Designing a nanobody against translation initiation factor 2 subunit beta

A phenylalanine on a beta strand was the landmark of this site on translation initiation factor 2 subunit beta, which also took in an acidic helix and cysteine-bearing loops. All structures and binding changes here were predicted by computer, and none was measured at the bench.

Target sequence: MEYDDMLDRAMEETPEIDGTSERFEVPDPDIRQEGNVTVYENFQSTCSRLGREDDHVMKFLQNDLGTSGHIDESGRVRLTGEFDATRIEASIDEYVDEFVLCSECGLPDTQLEREQGALLLRCEACGARSATSE

Starting nanobody: EVQLVESGGGVVQPGGSLRLSCAASGFTFSVIGEYWYRQAAGIERELIASILDDGSTYYVDSVKGRFTISRDNSENTMYLQMNSLRAEDTGLYYCARYEISSRSRYDFIIYWGQGTLVTVSS

Computed backbone of the complex, before any changes:
Amino acid sequence: MEYDDMLDRAMEETPEIDGTSERFEVPDPDIRQEGNVTVYENFQSTCSRLGREDDHVMKFLQNDLGTSGHIDESGRVRLTGEFDATRIEASIDEYVDEFVLCSECGLPDTQLEREQGALLLRCEACGARSATSE
Amino acid sequence: EVQLVESGGGVVQPGGSLRLSCAASGFTFSVIGEYWYRQAAGIERELIASILDDGSTYYVDSVKGRFTISRDNSENTMYLQMNSLRAEDTGLYYCARYEISSRSRYDFIIYWGQGTLVTVSS
């Protein structure tokens, strides 16, 4: 009858606060080599998680890696050259630092806005506006 | 892994003061910053104040000069001192903490408390 009375009491004394968590994460790059071509398998989903246009991310990636590529019909990127997952991750991390994270509050709740030819980063949480390299 | 517990909410008259607390417990990754949000009826949750790991602070205009965020690292507790309260400050106040997980430096986890109610009534 009172089999788990000690257990029931322990659960009742657990803090009622059930904090929630959510994650903003840059997916680990899923990289495959096809000869002298590097295939970024999860490119499109990564851009979606960042809340950014795949053309903008692709342009950055090409410039940072010093190569060219294209997005195929499946949303994968095919880059000329051999780049491992660590190098691709570093490039995407630089993109996030420049174009996703608010410099004032550190939050990723941001949008890019074109204003008078300049590309600005606007934080939706604190309202800060900052210049990007473009 | 992290649990956040807010306290200090209550009913106060306009012009009054309250001090909110946010106690953190559990396993901690690298802390980036700590934040207070509020949510009034019919309005989206808004960030109102933050304190970053380097000690810098930010406030939205509507609370600047009236609210002060601070942190006591020895007690793993963040505070929001709210002075000169107004009816529009009524709402549910949440604390939040952003941490970097062990997976990469851009792999953020935000933890939320359950909220503490502040009612400013005339």

Numbering runs sequentially along each chain, not by an antibody scheme. Initially, binder Phe108 and Ile110 in CDR3 and framework Trp112 formed backbone hydrogen bonds with that phenylalanine, target Phe24, and with target Glu22 and Thr20, respectively. Binder Tyr106 lay against the helix, while binder Tyr35, Leu47 and Tyr98 met the loops. Each step was made on the best design so far, called the parent.

Step 1. Asp107Arg in CDR3 was computed to be unfavorable. The aspartate had formed a salt bridge with target Arg23 while sitting near the like-charged Glu25. Reversing the charge may have traded that bridge for repulsion, but the variant could not be placed reliably.

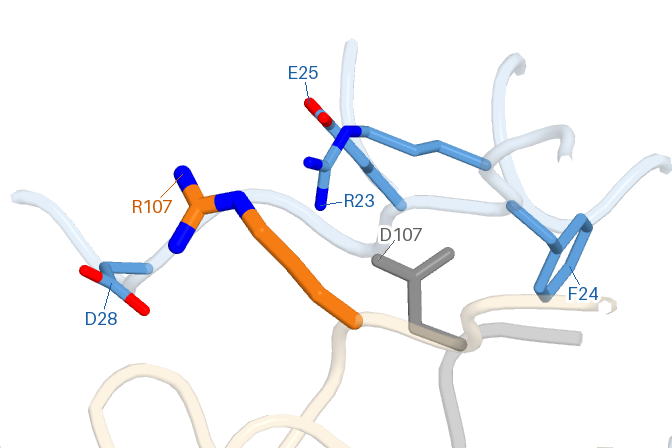
Asp107Arg is shown with the old side chain gray, the new one orange, and target Arg23, Phe24, Glu25 and Asp28 blue. Dashes in these pictures mark polar contacts in a single prediction; a bond that most other predictions lack is treated as absent in the text.

Step 2. Together, Tyr58His in CDR2 and Tyr98Phe and Ile109Ala in CDR3 were computed to be favorable, giving a new parent. His58 packed against target Glu104 and Cys126, where tyrosine had only grazed Glu104. Phe98 kept target Leu107 and Pro108 and added Gly106, while Ala109 gave up packing on target Arg23. The binder shifted, bringing its Ile32 onto target Gly106 and breaking its Asp107 salt bridge. A closer fit to the loops may have outweighed the losses, though no single substitution could be credited.

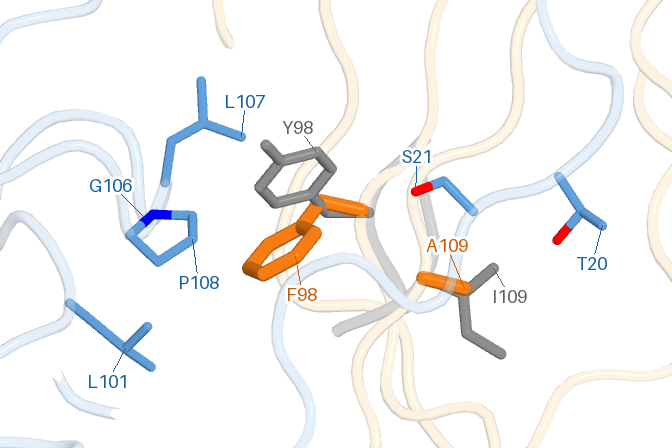
Tyr98Phe and Ile109Ala are shown near target Ser21, Gly106, Leu107 and Pro108, with the old binder laid onto the new pose.

Step 3. In CDR1, Tyr35Arg was computed to be strongly unfavorable. Tyrosine had hydrogen-bonded to the backbone of target Cys105 and packed against Cys105 and Leu107. No dependable pose emerged, but a flexible, charged chain was probably a poor replacement for that ring.

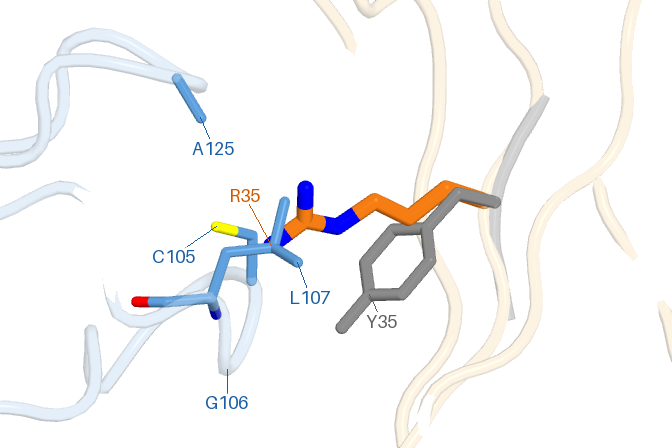
Tyr35Arg is overlaid on the parent's pose beside target Cys105, Gly106, Leu107 and Ala125.

Step 4. Pairing Ile32Thr in CDR1 with Phe98Tyr was computed to be strongly unfavorable. Both parent residues had touched target Gly106, and both replacements brought a hydroxyl, which can be costly to bury. That explanation stayed tentative, since the pose was uncertain and the starting design had accommodated Tyr98.

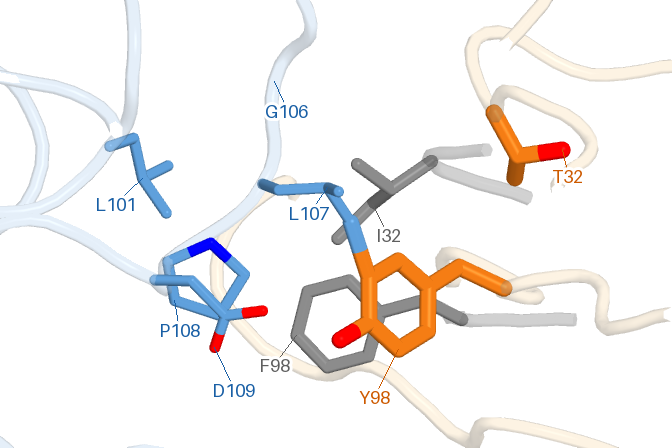
Phe98Tyr and Ile32Thr appear with target Gly106, Leu107, Pro108 and Asp109.

Step 5. Phe98Trp alone was computed to be unfavorable. Tryptophan retained target Leu107 but lost Gly106 and Pro108. The pose moved, and although binder Phe108 reached target Leu101, binder Ile32 left the loop and binder Tyr106 lost a backbone hydrogen bond to target Val26. The larger ring apparently did not fit the same space.

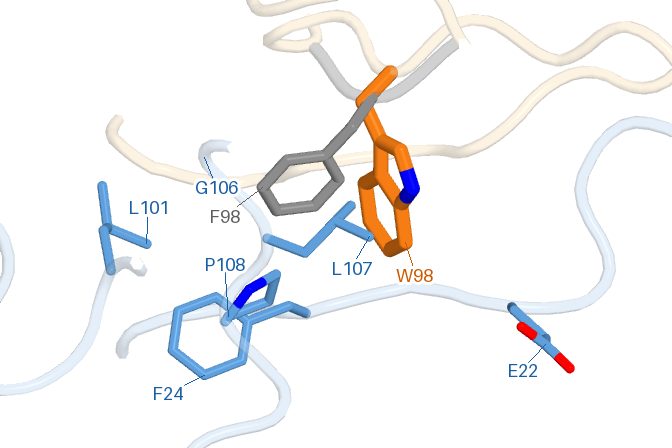
Phe98Trp is drawn with target Phe24, Leu101, Gly106, Leu107 and Pro108.

Step 6. The CDR3 pair Arg105Leu and Phe108Leu was computed to be unfavorable. Leu105 touched target Asp28 and Glu89 but could not replace the arginine's salt bridge to Asp93. Leu108 held target Phe24 but lost Val96. Either loss may have mattered, and a restored salt bridge between binder Asp107 and target Arg23 did not compensate.

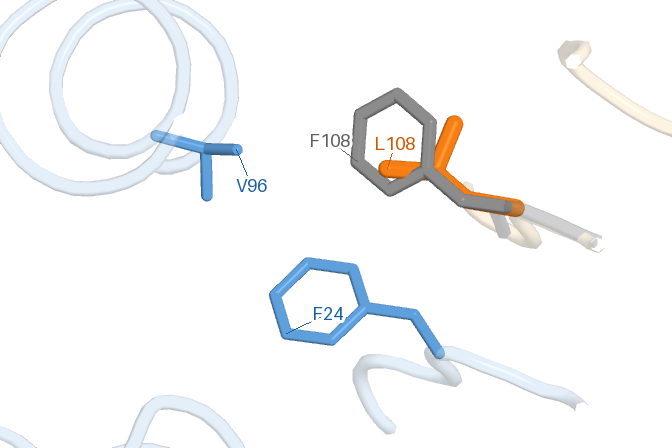
Phe108Leu is shown beside target Phe24 and Val96, with the old binder laid onto the new pose.

Step 7. Combining Leu52Ser in CDR2 with Phe98Val and Phe108His was computed to be strongly unfavorable. In the parent, these positions had covered target Cys105, the Gly106 to Pro108 stretch, and Phe24 with Val96, respectively. Smaller or more polar side chains plausibly eroded that packing, though there was no trustworthy pose to inspect.

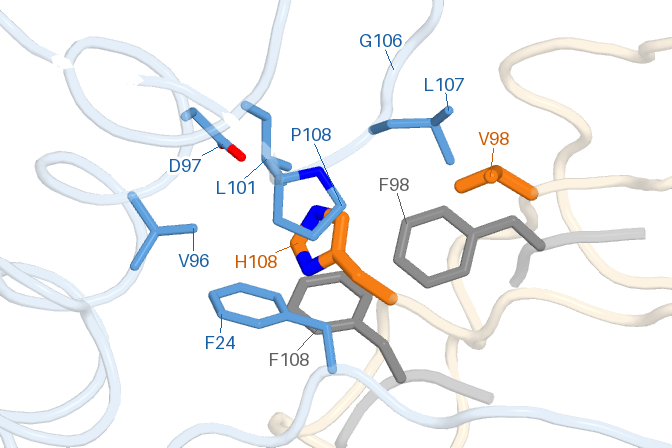
Phe108His and Phe98Val appear with target Phe24, Val96, Leu107 and Pro108.

Step 8. Tyr35Phe, Ser50Phe, Asp107Asn and Phe108His were computed to be strongly unfavorable as a set. They removed the hydroxyl that could bond to the backbone of target Cys105, added bulk where CDR2 met that cysteine, and put a more polar ring by target Phe24. Binder Asp107 had only brushed the strand. With the pose unresolved, the causes could not be separated.

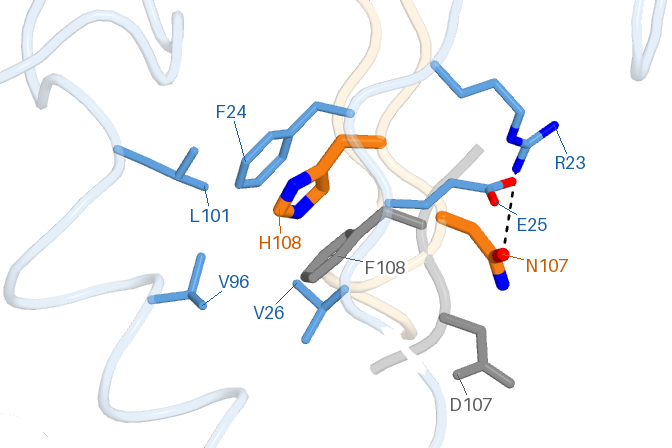
Phe108His and Asp107Asn are shown along target Arg23, Phe24, Glu25 and Val26.

Step 9. Tyr106Arg in CDR3 was computed to be strongly favorable and was carried forward. Arginine preserved the tyrosine's backbone hydrogen bond to target Val26 and its packing on Val26 and Asp93, then added salt bridges to target Asp28, Glu89 and Asp93. Its long chain and positive tip seemed well matched to this acidic cluster. Elsewhere, binder Phe108 regained target Leu101, and binder Trp112 recovered its backbone bond to target Thr20.

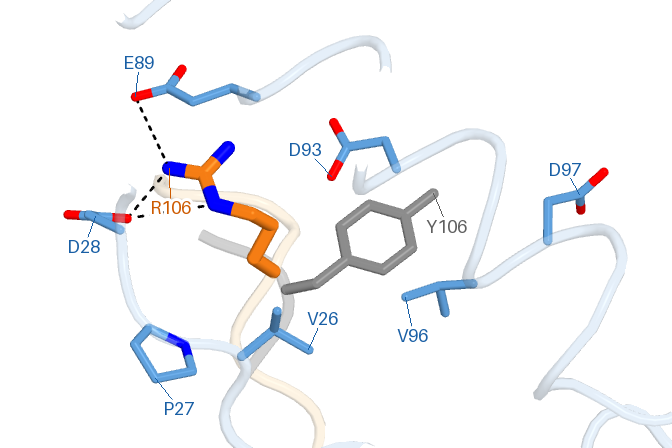
Tyr106Arg is drawn among target Val26, Asp28, Glu89 and Asp93.

Step 10. Ile32Ser with the CDR3 substitutions Ser101Tyr and Ala109Gln was computed to be strongly unfavorable. Binder Ile32 had rested on target Gly106, while binder Ser101 hydrogen-bonded to target Arg23 and Ala109 packed against it. Lost loop packing or crowding around that arginine could have been responsible, but the new placement was uncertain.

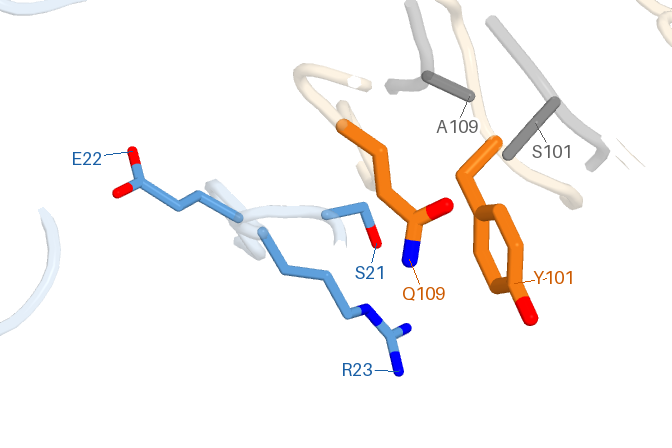
Ala109Gln and Ser101Tyr appear beside target Ser21, Glu22 and Arg23.

Step 11. The trio Leu52Trp, Phe98Val and Arg106Trp was computed to be strongly unfavorable. It removed the charge facing the acidic cluster, shrank the side chain on target Leu107 and Pro108, and enlarged the one on target Cys105. Any of these might have hurt, and no reliable complex was obtained.

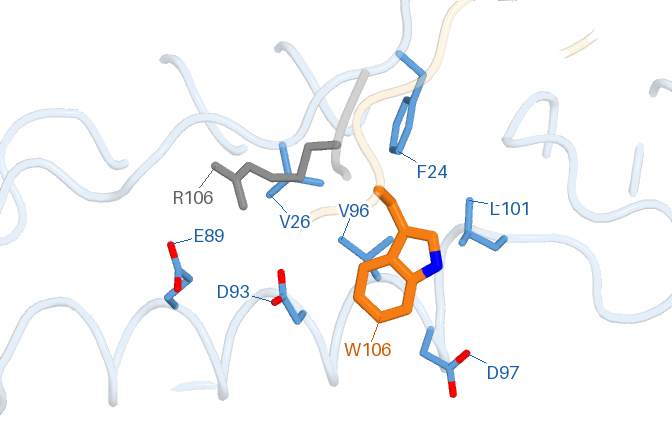
Arg106Trp is shown with target Val26, Glu89, Asp93 and Asp97.

Step 12. On its own, Phe98Leu was computed to be strongly unfavorable. Phenylalanine had spanned target Leu101, Gly106, Leu107 and Pro108, whereas leucine reached only Leu107. Binder Ile32 also lost target Gly106, and binder Ser101 lost its hydrogen bond to target Arg23. Hydrophobicity alone seemed insufficient here without the flat ring.

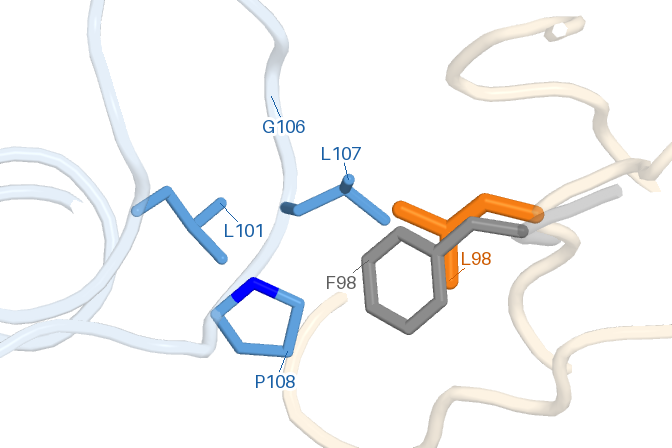
Phe98Leu is drawn against target Leu101, Gly106, Leu107 and Pro108.

Step 13. Within CDR3, Ser101Leu, Arg105Leu, Asp107Asn and Phe108Leu were jointly computed to be favorable, and this variant became the parent. Binder Leu101 packed against target Arg23 in place of a hydrogen bond, Asn107 removed a negative charge near target Glu25, and Leu108 kept target Phe24 while losing target Leu101. Binder Leu105 settled on target Asp93, Val96 and Asp97, with a backbone hydrogen bond to Asp93, and binder Arg106 gained target Ile92. Unlike in step 6, Arg105 had no stable contact to lose, which may explain the different result, although the accompanying substitutions could also have done so.

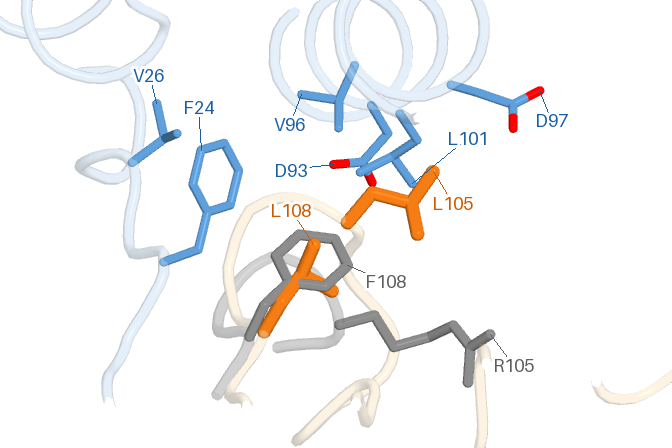
Phe108Leu and Arg105Leu appear with target Phe24, Asp93, Val96 and Asp97.

Step 14. Leu101Phe in the binder was computed to be unfavorable. The ring kept the leucine's contact with target Arg23 and added Glu25, so the contacts did not explain the result.

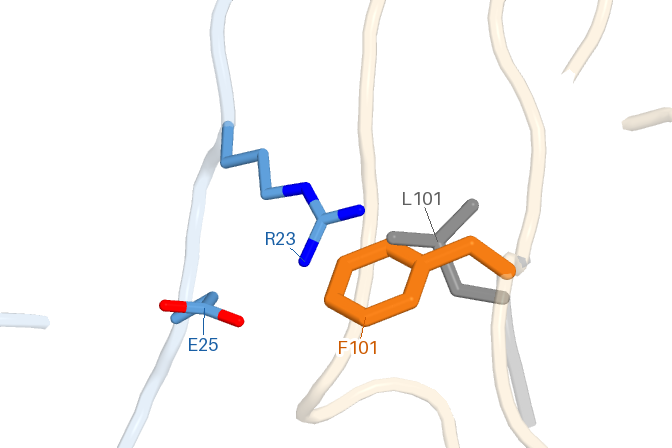
Leu101Phe is shown near target Arg23 and Glu25, with the old binder laid onto the new pose.

Step 15. Arg103Pro plus Arg106Gln, both in CDR3, was computed to be unfavorable. Glutamine kept the backbone bond to target Val26 and hydrogen-bonded to target Asp93 and the Glu89 backbone, but the salt bridges disappeared. Lost charge was a likely cause. However, proline, which made no lasting contact where arginine had skimmed target Asp93, might also have strained the loop.

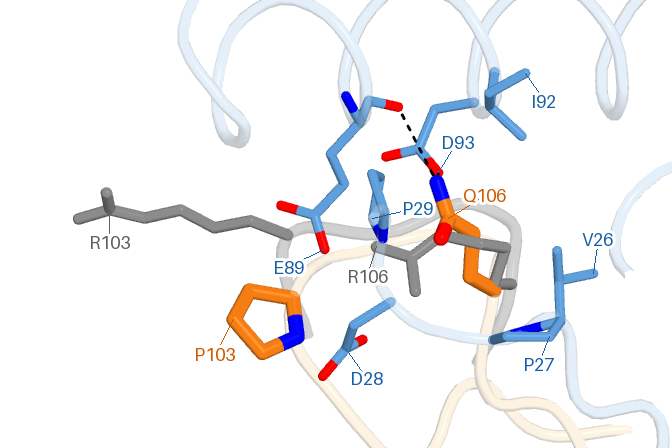
Arg106Gln and Arg103Pro are drawn with target Val26, Asp28, Glu89, Ile92 and Asp93.

Step 16. Glu99Val and Arg103Gly in CDR3 were computed to be favorable, and both were kept. Neither new residue touched the target consistently, and of the old pair only Arg103 had grazed it, at Asp93. Direct contacts offered no explanation, though a change in the loop's preferred shape was possible.

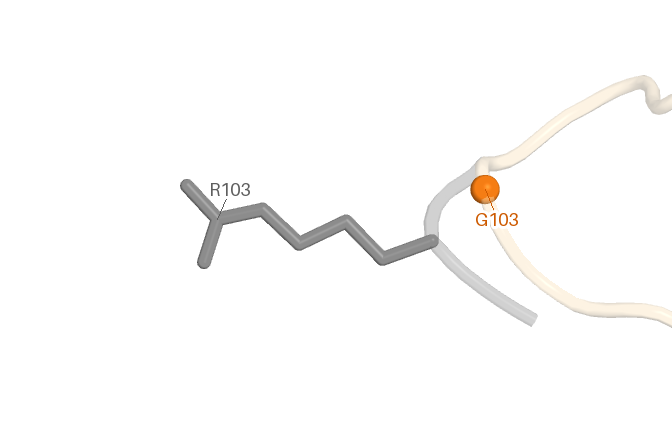
Arg103Gly is shown with no target residue close enough to draw.

Step 17. Ile32Val, Leu52Phe, Leu108Thr and Ala109Val were computed to be strongly unfavorable in combination. The parent residues had packed on target Gly106, Cys105, Phe24 and Arg23, respectively. Reshaping both the loop and strand contacts may have spoiled the fit, but the variant lacked a convincing pose.

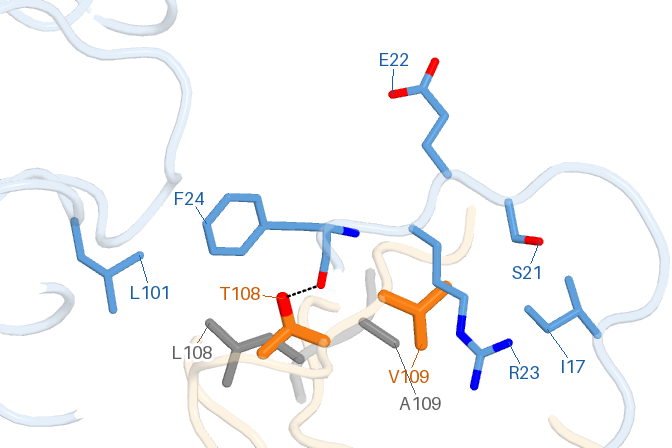
Leu108Thr and Ala109Val appear along target Ser21, Glu22, Arg23 and Phe24.

Step 18. Phe98Gly was computed to be unfavorable. Packing on target Gly106, Leu107 and Pro108 vanished, and binder Leu105 lost its backbone bond to target Asp93, although binder Asn107 gained a hydrogen bond to target Arg23. The missing ring was the likely cost. The contacts did not establish why the penalty was milder than for leucine, which was tried on a different parent.

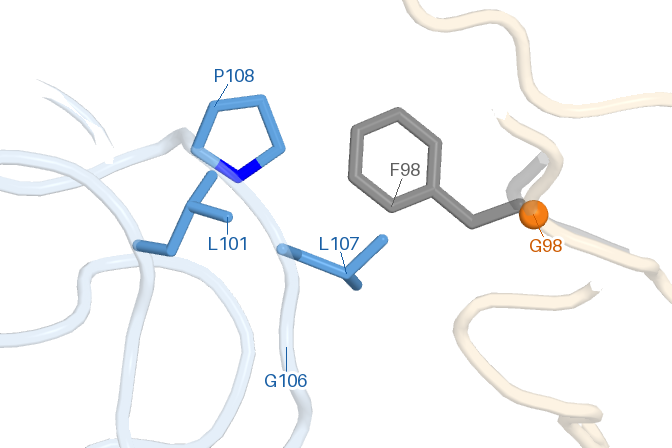
Phe98Gly is drawn beside target Leu101, Gly106, Leu107 and Pro108.

The best design came from step 16. It had a confidently modelled interface and was computed to be far more favorable than the start. It carried Tyr58His, Tyr98Phe, Glu99Val, Ser101Leu, Arg103Gly, Arg105Leu, Tyr106Arg, Asp107Asn, Phe108Leu and Ile109Ala.

Final sequence: EVQLVESGGGVVQPGGSLRLSCAASGFTFSVIGEYWYRQAAGIERELIASILDDGSTHYVDSVKGRFTISRDNSENTMYLQMNSLRAEDTGLYYCARFVILSGSLRNLAIYWGQGTLVTVSS

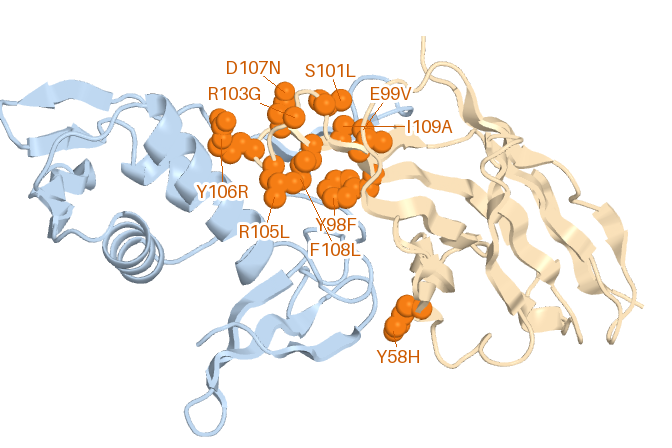
The whole final complex is shown with the target pale blue, the binder pale orange and side chains that differ from the start as orange spheres.

For this target, the predictions favor a binder whose backbone pairs with target Val26, Phe24, Glu22 and Thr20 through positions 106, 108, 110 and 112. The clearest side-chain preferences are arginine at binder 106, facing target Asp28, Glu89 and Asp93, phenylalanine at binder 98, across target Gly106 to Pro108, and tyrosine at binder 35, against target Cys105. With support only from combined substitutions, they also favor leucine at binder 105 on the helix once Arg106 is present, leucine or phenylalanine at binder 108 on target Phe24, and a small residue at binder 109. In the binder, they argue against arginine at 35 or 107, phenylalanine in place of leucine at 101, a larger or smaller residue at 98 and, less directly, a neutral residue at 106 or a polar one at 32 or 108.